The target is a DHHA1 domain-containing protein from Mesangiospermae.

Target sequence: MSIQMGSYLIRLLELDPEQVISRGQVTLSQKQTLIDDCLQKSFEIALGCGQFGNCLAVNADAISMLRSELGNQLANKSRNSNLRAIGAVVYKVPELNNDEMLKISLRSLGQEDMTSISQEFGGGGHRNASSFLLSVAEFEKWKVGAEPSNAETA

Starting nanobody, numbered sequentially along the chain: DVQLVESGGGLVQPGGSLRLSCAASGDISRFSLLGWYRQAPGKQRELVATIQRYGDTNYADSVKGRFTISRDNAKNTVYLQMNSLRPEDTAVYYCNAVRAISVEELEIYWGQGTLVTVSS

Predicted structure:
């Protein structure tokens, strides 16, 4: 398997874009484009059916390996929407072979302490990063469907 | 390293009841999620019921109102009470436990299974 020429190197990279992404060799520009696409599809949730306030969430099944940066940027978007400065990145866990189960990965800004959320749901985490498992049925109860997140109504 | 051992399966008539037990070799209070799955012959394993660490439960639509999941942390045991059993409930039932060990990592454990047969 010798690579004889630079053109072969270029073709190998072009022939294997999924392996480049899975190996974490995605360029900064490509990474941000994937994140931006997810951010545009964000929606509001009431964490713990409102027990822990409201924030934005995204479905990130396709890019779960970027969940930390996606979550941080989503936390900023939540803050800019007058919600709790938390970003909820949601994706399935393939190892469970179960379409009814989600992993919720949370990131928060600065002084937002999410330790109590981790403890409540039995997840792993610390002050600004948490994750836990939740059923699809329960997560659907957290979604804020018709209510605007407009701070004027407070 | 946690081992899960199911028991309580058997042959039962339609309309009957069974209680499954899942004994864990370790402290189940540390698991974020405990559950029961089932696999009928020739079919994919499907979720039956889950119980979260603080008691919140969830059920597949096909078993709601008939099955009840519970946990006893002192006995390190998870239960599935199955009432009003139907032939379509026939399957091998598996106990499942999931623990988040960091923000990024999950530990997922499965039992060996216990057979439930519902036939007239």
């Amino acid at each position: 398997m010798s690579i004889q020429m630079g053109s072969y190197l270029i073709r190998l990279l072009e022939l294997d874009p999924e392996q480049v992404i899975s190996r974490g060799q995605v360029t900064l520009s490509q990474k941000q484009t994937l994140i931006d696409d997810c951010l545009q599809k964000s929606f509001e949730i009431a964490l713990g059916c409102g027990q822990f306030g409201n924030c934005l969430a995204v479905n990130a099944d396709a890019i779960s390996m970027l969940r930390s940066e996606l979550g941080n940027q989503l936390a900023n978007k939540s803050r800019n929407s007058n919600l709790r400065a938390i970003g909820a990145v949601v994706y399935k866990v393939p190892e469970l072979n179960n379409d009814e189960m989600l992993k919720i990965s949370l990131r928060s800004l600065g002084q937002e302490d999410m330790t109590s959320i981790s403890q409540e749901f039995g997840g792993g985490g610390h002050r600004n990063a948490s994750s836990f498992l939740l059923s699809v049925a329960e997560f659907e109860k957290w979604k804020v469907g018709a209510e605007p997140s407009n701070a004027e109504t407070a | 390293d946690v081992q899960l051992v199911e028991s309580g399966g058997g042959l039962v008539q339609p309309g009957g009841s069974l209680r499954l037990s899942c004994a864990a070799s370790g402290d189940i209070s540390r698991f974020s999620l405990l559950g029961w799955y089932r696999q009928a012959p020739g079919k994919q394993r499907e979720l039956v019921a889950t119980i979260q660490r603080y008691g919140d439960t969830n059920y597949a639509d096909s078993v709601k109102g008939r099955f009840t999941i519970s946990r006893d942390n002192a006995k390190n045991t998870v239960y599935l009470q199955m009432n009003s059993l139907r032939p379509e409930d026939t399957a091998v039932y598996y106990c499942n436990a999931v623990r988040a060990i960091s923000v990024e990592e999950l530990e997922i454990y499965w039992g060996q299974g216990t057979l439930v047969t519902v036939s007239s």

All structures and binding changes here were computed from predicted interfaces, and none was measured.

## Variant 1: positions 32 and 102

The binding outlook for Ser32→His/Ser102→Thr was likely negative. Ser32 in CDR1 had only grazed the target's Phe121, Gly122 and Leu133, and Ser102 in CDR3 had grazed its Gly124 and Ser131. The variant could not be placed reliably on the target, so no new contacts explained the result. The starting design remained the parent sequence.

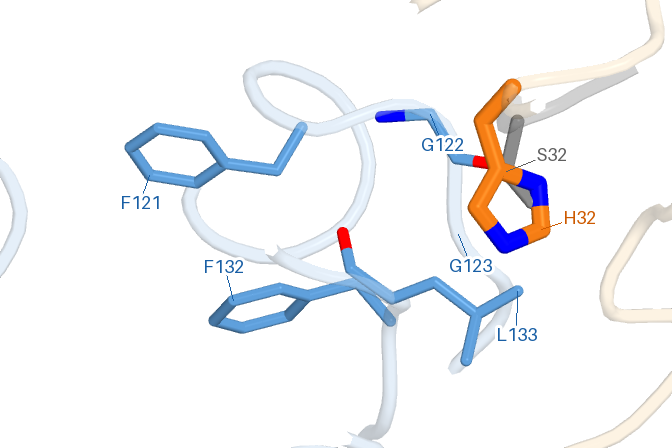
Ser32→His near the target's Phe121, Gly122 and Leu133, with the old side chain gray, the new one orange and target residues blue. Each close-up shows one of several predicted models, with close polar atoms joined by dashes; some don't hold up in repeat predictions, and the text doesn't count them.

## Variant 2: position 58

The Asn58→Arg variant was predicted to bind worse and was dropped. Asn58, in CDR2, had no consistent contact with the target, and the arginine version gave no dependable binding pose. The contacts left this loss unexplained.

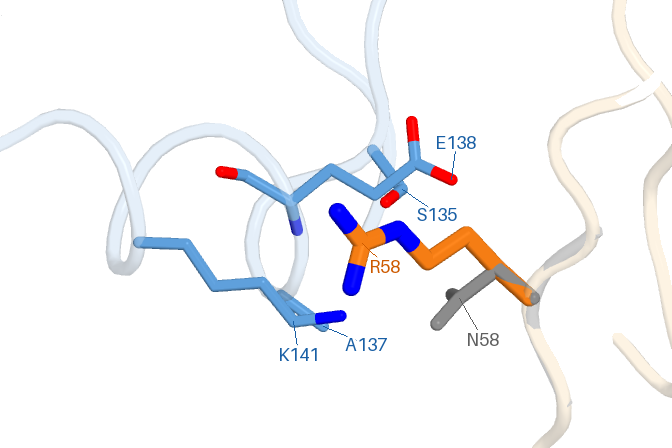
Asn58→Arg laid onto the earlier design's pose, with the target's Ser135, Ala137, Glu138 and Lys141.

## Variant 3: positions 52 and 104

With Gln52→Asn/Glu104→Thr, modelled binding was compromised. Gln52 in CDR2 had brushed the target's Leu133, Leu134 and Glu138, while Glu104 in CDR3 had formed salt bridges with its Arg67 and Arg107. Neutral threonine cannot replace that charge pairing, which was a plausible cause. However, the pose was uncertain and neither edit was tested alone. Both were discarded.

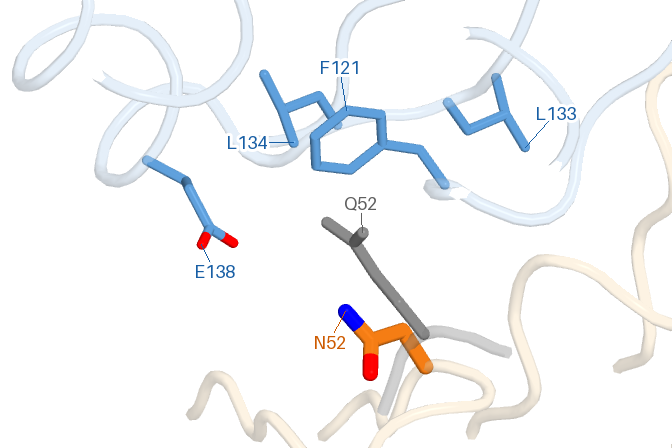
Gln52→Asn beside the target's Phe121, Leu133, Leu134 and Glu138.

## Variant 4: positions 96 and 102

Asn96→Phe/Ser102→Ile gave a worse predicted binder than the parent sequence and was not kept. Both edits put larger hydrophobic groups at polar CDR3 positions with marginal contacts: Asn96 lay by the target's Leu96, and Ser102 by its Gly124 and Ser131. With no trustworthy pose for the variant, the reason stayed unclear.

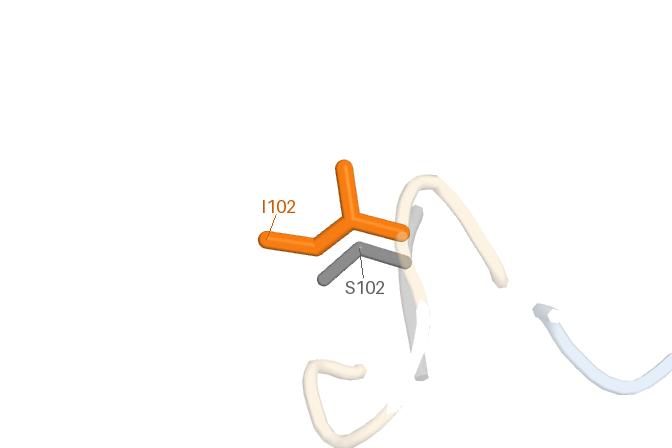
Ser102→Ile, with no target residue close enough to be drawn.

## Variant 5: positions 103 and 106

For Val103→Ala/Leu106→Glu, the predicted change in binding was a large increase. In CDR3, Ala103 kept valine's packing against the target's Ala129 and Ser130 and added backbone hydrogen bonds to its Tyr91 and Ser105. Leu106 had rested against the target's Val93, Lys103 and Leu133. Glu106 gave up Leu133 but formed a salt bridge with Lys103, despite sitting near the target's like-charged Glu95. The binder's Glu105 also gained a backbone hydrogen bond to that lysine.

The smaller alanine may have let the loop settle closer to the target's strands while the glutamate paired with a positive charge, though their shares could not be separated. This variant became the parent sequence.

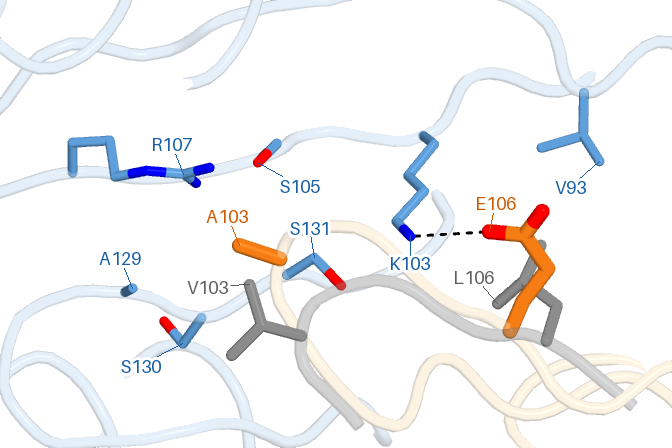
Val103→Ala/Leu106→Glu with the target's Val93, Lys103, Ser105, Arg107, Ala129 and Ser130.

## Variant 6: positions 101 and 105

The outlook for binding with Ile101→Pro/Glu105→Gln was likely neutral. Ile101 had skimmed the target's Gly124 and Gly125, and Pro101 made a backbone-to-backbone hydrogen bond with Gly125. Gln105 kept the backbone bond to the target's Lys103, which does not require a charged side chain. Elsewhere, the binder's Ser32 gained a hydrogen bond to the target's Gly122, and Ala103 lost its bond to Tyr91. The parent sequence was retained.

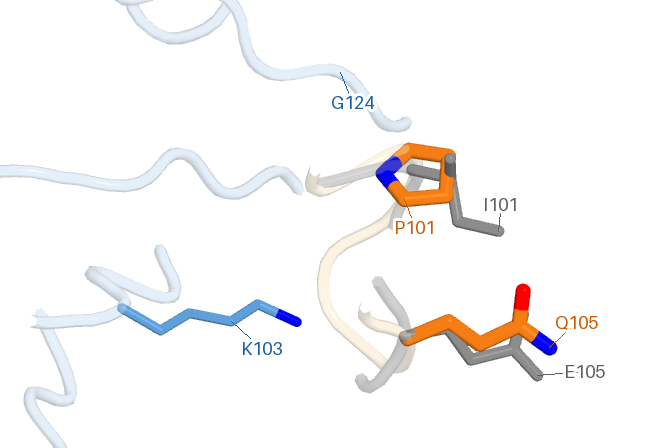
Ile101→Pro/Glu105→Gln near the target's Lys103 and Gly124.

## Variant 7: positions 54 and 104

The Tyr54→Gly/Glu104→Pro variant bound worse in the prediction and was set aside. Tyr54 in CDR2 had hydrogen-bonded to the backbone of the target's Glu120, whereas glycine made no lasting contact. Pro104 traded the salt bridge with the target's Arg107 for a backbone hydrogen bond to its Arg67. Neighboring CDR3 contacts also shifted, with more lost than gained. Either the missing tyrosine or an uncharged, rigid proline could have been responsible.

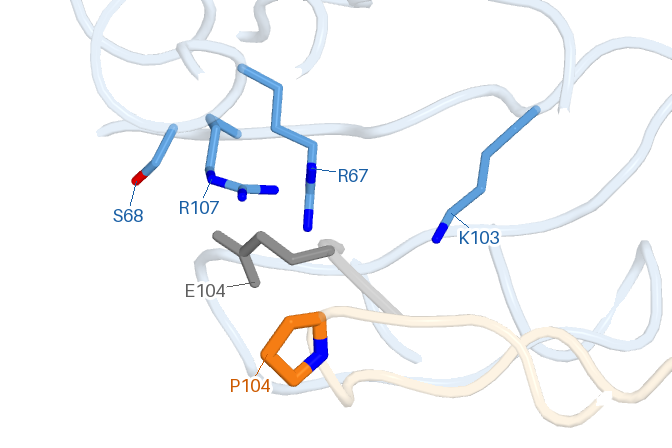
Glu104→Pro with the target's Arg67, Ser68, Lys103 and Arg107.

## Variant 8: positions 52 and 99

Gln52→Ala/Arg99→Leu was expected to weaken binding and was not carried forward. Gln52 had lightly touched the target's Ser135, and Arg99 in CDR3 its Gly122. Neither replacement held a steady contact. Although Ser32 gained a hydrogen bond to the target's Gly122, the binder's Ala100 lost its packing on Ser131 and Phe132, so the cost may have come indirectly through the shape of CDR3.

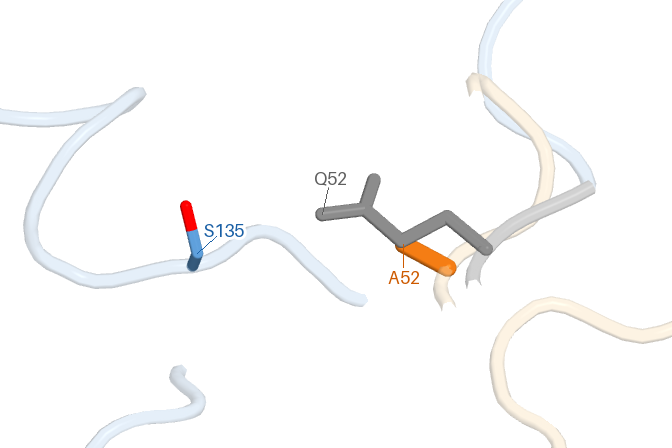
Gln52→Ala near the target's Ser135.

## Variant 9: position 53

Arg53→Tyr produced a better predicted binder than the parent sequence. In CDR2, Arg53 had hydrogen-bonded to the backbone of the target's Gln119 and lain against Gly122. Tyrosine gave up that bond but packed across Glu120, Phe121 and Gly122, where a target helix runs into a glycine-rich loop.

Glycine leaves the backbone exposed, and a broad, flat ring probably covered this surface better than a flexible arginine. The binder's Ser32 also gained a hydrogen bond to the Gly122 backbone, while Ala100 lost contact with the target's Ser131. Tyr53 joined the parent sequence.

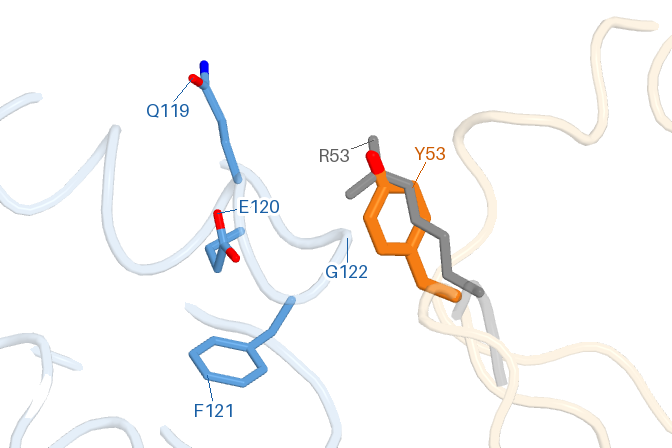
Arg53→Tyr against the target's Gln119, Glu120, Phe121 and Gly122.

## Variant 10: positions 31 and 52

Phe31→Ile/Gln52→Thr left computed binding about the same. In CDR1, isoleucine grazed the target's Gly122 just as phenylalanine had, and Thr52 preserved glutamine's packing on the target's Met101. The binder's Asp56 gained a hydrogen bond to the target's Ser135 and Glu104 met its Ser68, while Ala103 lost the bond to Tyr91. The smaller side chains seemed adequate, but they were not adopted.

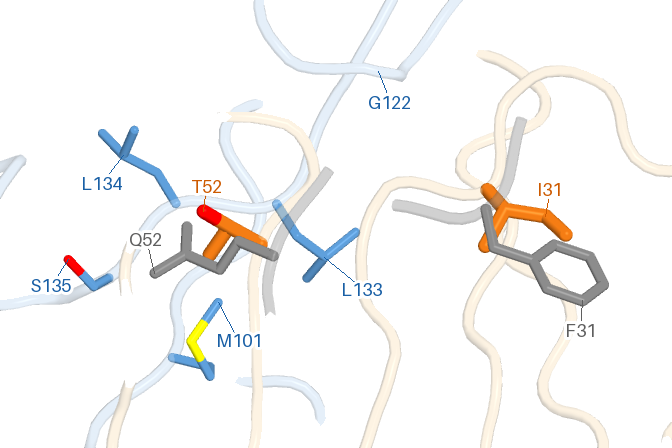
Phe31→Ile/Gln52→Thr with the target's Met101, Gly122, Leu133, Leu134 and Ser135.

## Variant 11: positions 53 and 102

The binding outlook for Tyr53→Met/Ser102→Asn was likely very negative. Met53 reached only Gly122 on the target, losing the ring's coverage of Glu120 and Phe121. Asn102 kept serine's backbone hydrogen bond to the target's Ser131 but not the one to Lys103. The binder's Ser32 and Gln52 lost contacts too, and new backbone bonds from its Arg45 and Glu104 evidently did not compensate. The result fitted a preference for a ring at 53, although Asn102 may have contributed. Neither edit was kept.

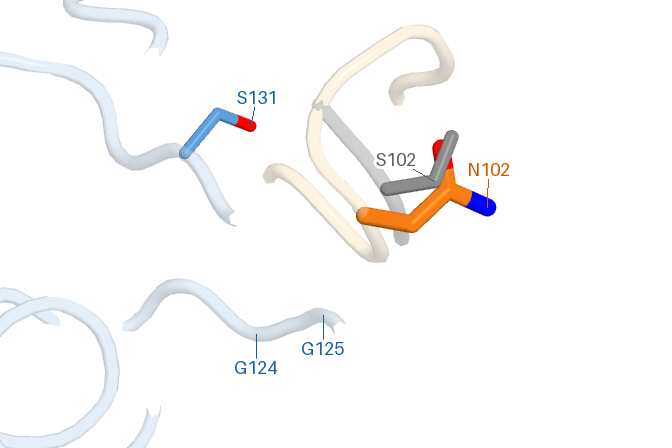
Ser102→Asn beside the target's Gly124, Gly125 and Ser131.

## Variant 12: position 108

The Ile108→Gln variant was predicted to bind far worse and was rejected. Ile108, late in CDR3, had packed against the target's Glu95 and Leu96, and glutamine retained only Leu96. That looked like a small change for so large a penalty from a single edit. A likely explanation was that isoleucine supplied a snug hydrophobic contact, whereas a polar amide paid to shed water without gaining a hydrogen bond to the target.

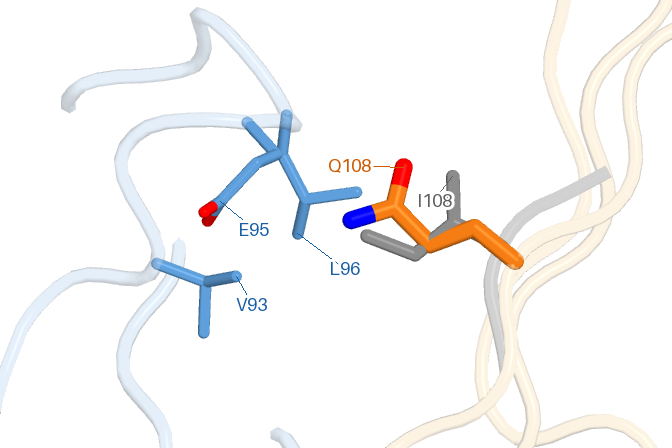
Ile108→Gln with the target's Val93, Glu95 and Leu96.

## Variant 13: positions 54 and 100

With Tyr54→Arg/Ala100→Leu, modelled binding improved. Tyr54 had been resting on the target's Phe121 and Leu134. Arg54 kept Phe121 and added a salt bridge with Glu120. In CDR3, Ala100 had offered a backbone hydrogen bond to the target's Gly124, whereas Leu100 packed against Gly123, Ser131, Phe132 and Leu133.

The loop's backbone bonds rearranged as well. The binder's Ile101 gained one to the target's Gly125, and Ala103 and Glu104 bonded to its Lys103, while the Ala103 bond to Tyr91 and the Glu105 bond to Lys103 disappeared. Both charge pairing and fuller hydrophobic packing were plausible sources of the gain, and the two edits entered the parent sequence together.

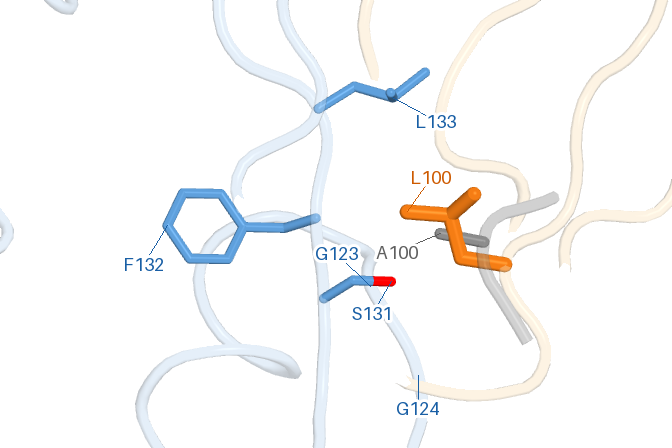
Ala100→Leu among the target's Gly123, Gly124, Ser131, Phe132 and Leu133.

## Variant 14: positions 100 and 104

Leu100→Val/Glu104→Asp was about as good a predicted binder as the parent sequence, which stayed unchanged. Val100 lost the target's Phe132 but still packed on Gly123, Ser131 and Leu133. Asp104 lost the backbone bond to the target's Lys103, yet kept the Arg107 salt bridge and added one with Arg67. Each edit shortened a side chain while preserving its chemistry, which probably explained the tolerance.

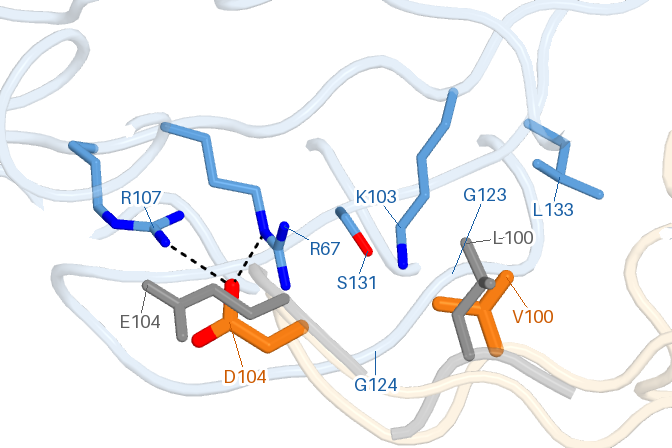
Leu100→Val/Glu104→Asp with the target's Arg67, Arg107, Gly123, Ser131 and Leu133.

## Variant 15: positions 53 and 101

The computed effect of Tyr53→His/Ile101→Tyr was a decrease in binding. His53 still lay on the target's Phe121 and Gly122 but no longer covered Glu120. Tyr101 kept isoleucine's backbone bond to the target's Gly125. Ala103 lost its bonds to the target's Lys103 and Ser105, although the binder's Leu100 and Glu104 gained contacts. A smaller ring at 53 or extra bulk at 101 could each have hurt, and both were dropped.

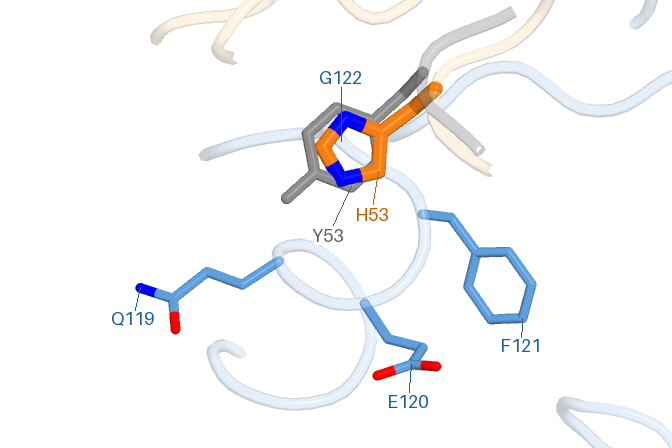
Tyr53→His against the target's Gln119, Glu120, Phe121 and Gly122.

## Variant 16: position 98

For Val98→Thr, the binding outlook was likely neutral. Val98 in CDR3 had packed on the target's Leu96 and Leu133, and threonine held only Leu133. Threonine has nearly the same branched shape as valine, which may have been enough here despite the added hydroxyl. The parent sequence kept valine.

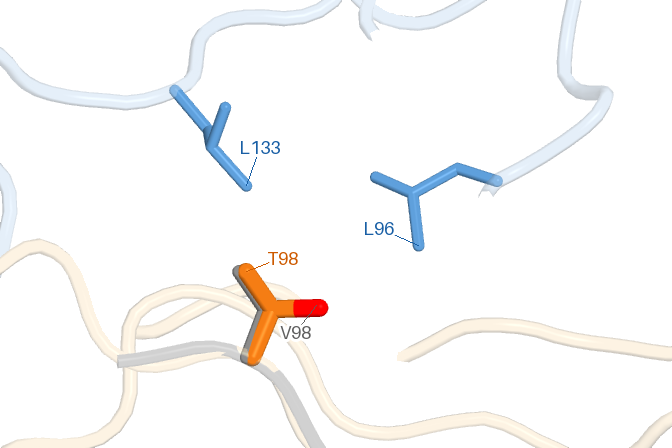
Val98→Thr with the target's Leu96 and Leu133.

## Variant 17: positions 101 and 105

The Ile101→Pro/Glu105→Tyr variant was predicted to bind much like the parent sequence and was not adopted. This time Pro101 lacked the backbone bond to the target's Gly125 and only skimmed that loop. Tyr105, like glutamate, made just glancing contact with the target's Lys103. The binder's Leu100 exchanged some packing for a backbone bond to the target's Gly124, among other shifts in CDR3. As in variant 6, neither edited side chain appeared to carry much of the interface.

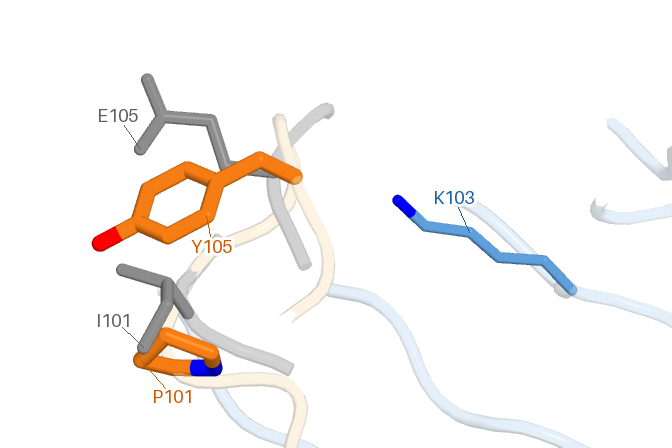
Ile101→Pro/Glu105→Tyr near the target's Lys103.

## The resulting design

The best design overall was variant 13, which carried Arg53→Tyr/Tyr54→Arg/Ala100→Leu/Val103→Ala/Leu106→Glu. It was predicted to bind far better than the starting nanobody, with a confidently modelled interface.

Final sequence: DVQLVESGGGLVQPGGSLRLSCAASGDISRFSLLGWYRQAPGKQRELVATIQYRGDTNYADSVKGRFTISRDNAKNTVYLQMNSLRPEDTAVYYCNAVRLISAEEEEIYWGQGTLVTVSS

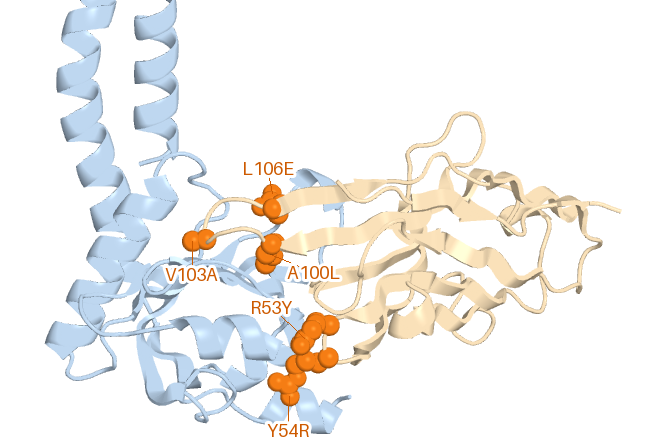
The whole final complex, with the target pale blue, the binder pale orange and the side chains that differ from the start as orange spheres.

## What this target wants from a binder

The predictions favored hydrophobic packing alongside well-placed charges. The clearest evidence came from single edits: tyrosine at binder position 53 covered the target's Glu120 to Gly122, and isoleucine at 108 packed on its Glu95 and Leu96. Paired edits also supported leucine or valine at 100 against the target's Ser131 and Leu133, and a small alanine at 103, where the CDR3 backbone bonded to the target's strands.

The favored charges were Arg54 opposite the target's Glu120, glutamate or aspartate at 104 opposite its Arg107, and Glu106 opposite its Lys103. The binder's unedited Leu33, Tyr37, Leu47 and Trp110 also contacted the target, though their importance went untested. Positions 31, 98 and 105 tolerated the replacements tried, as did 101 with proline and 52 with threonine.

The predictions argued most directly against glutamine at 108 and arginine at 58. They also discouraged replacing Tyr53 with methionine or histidine, removing the acid at 104, and enlarging Ser102, although each of those was seen only alongside another edit.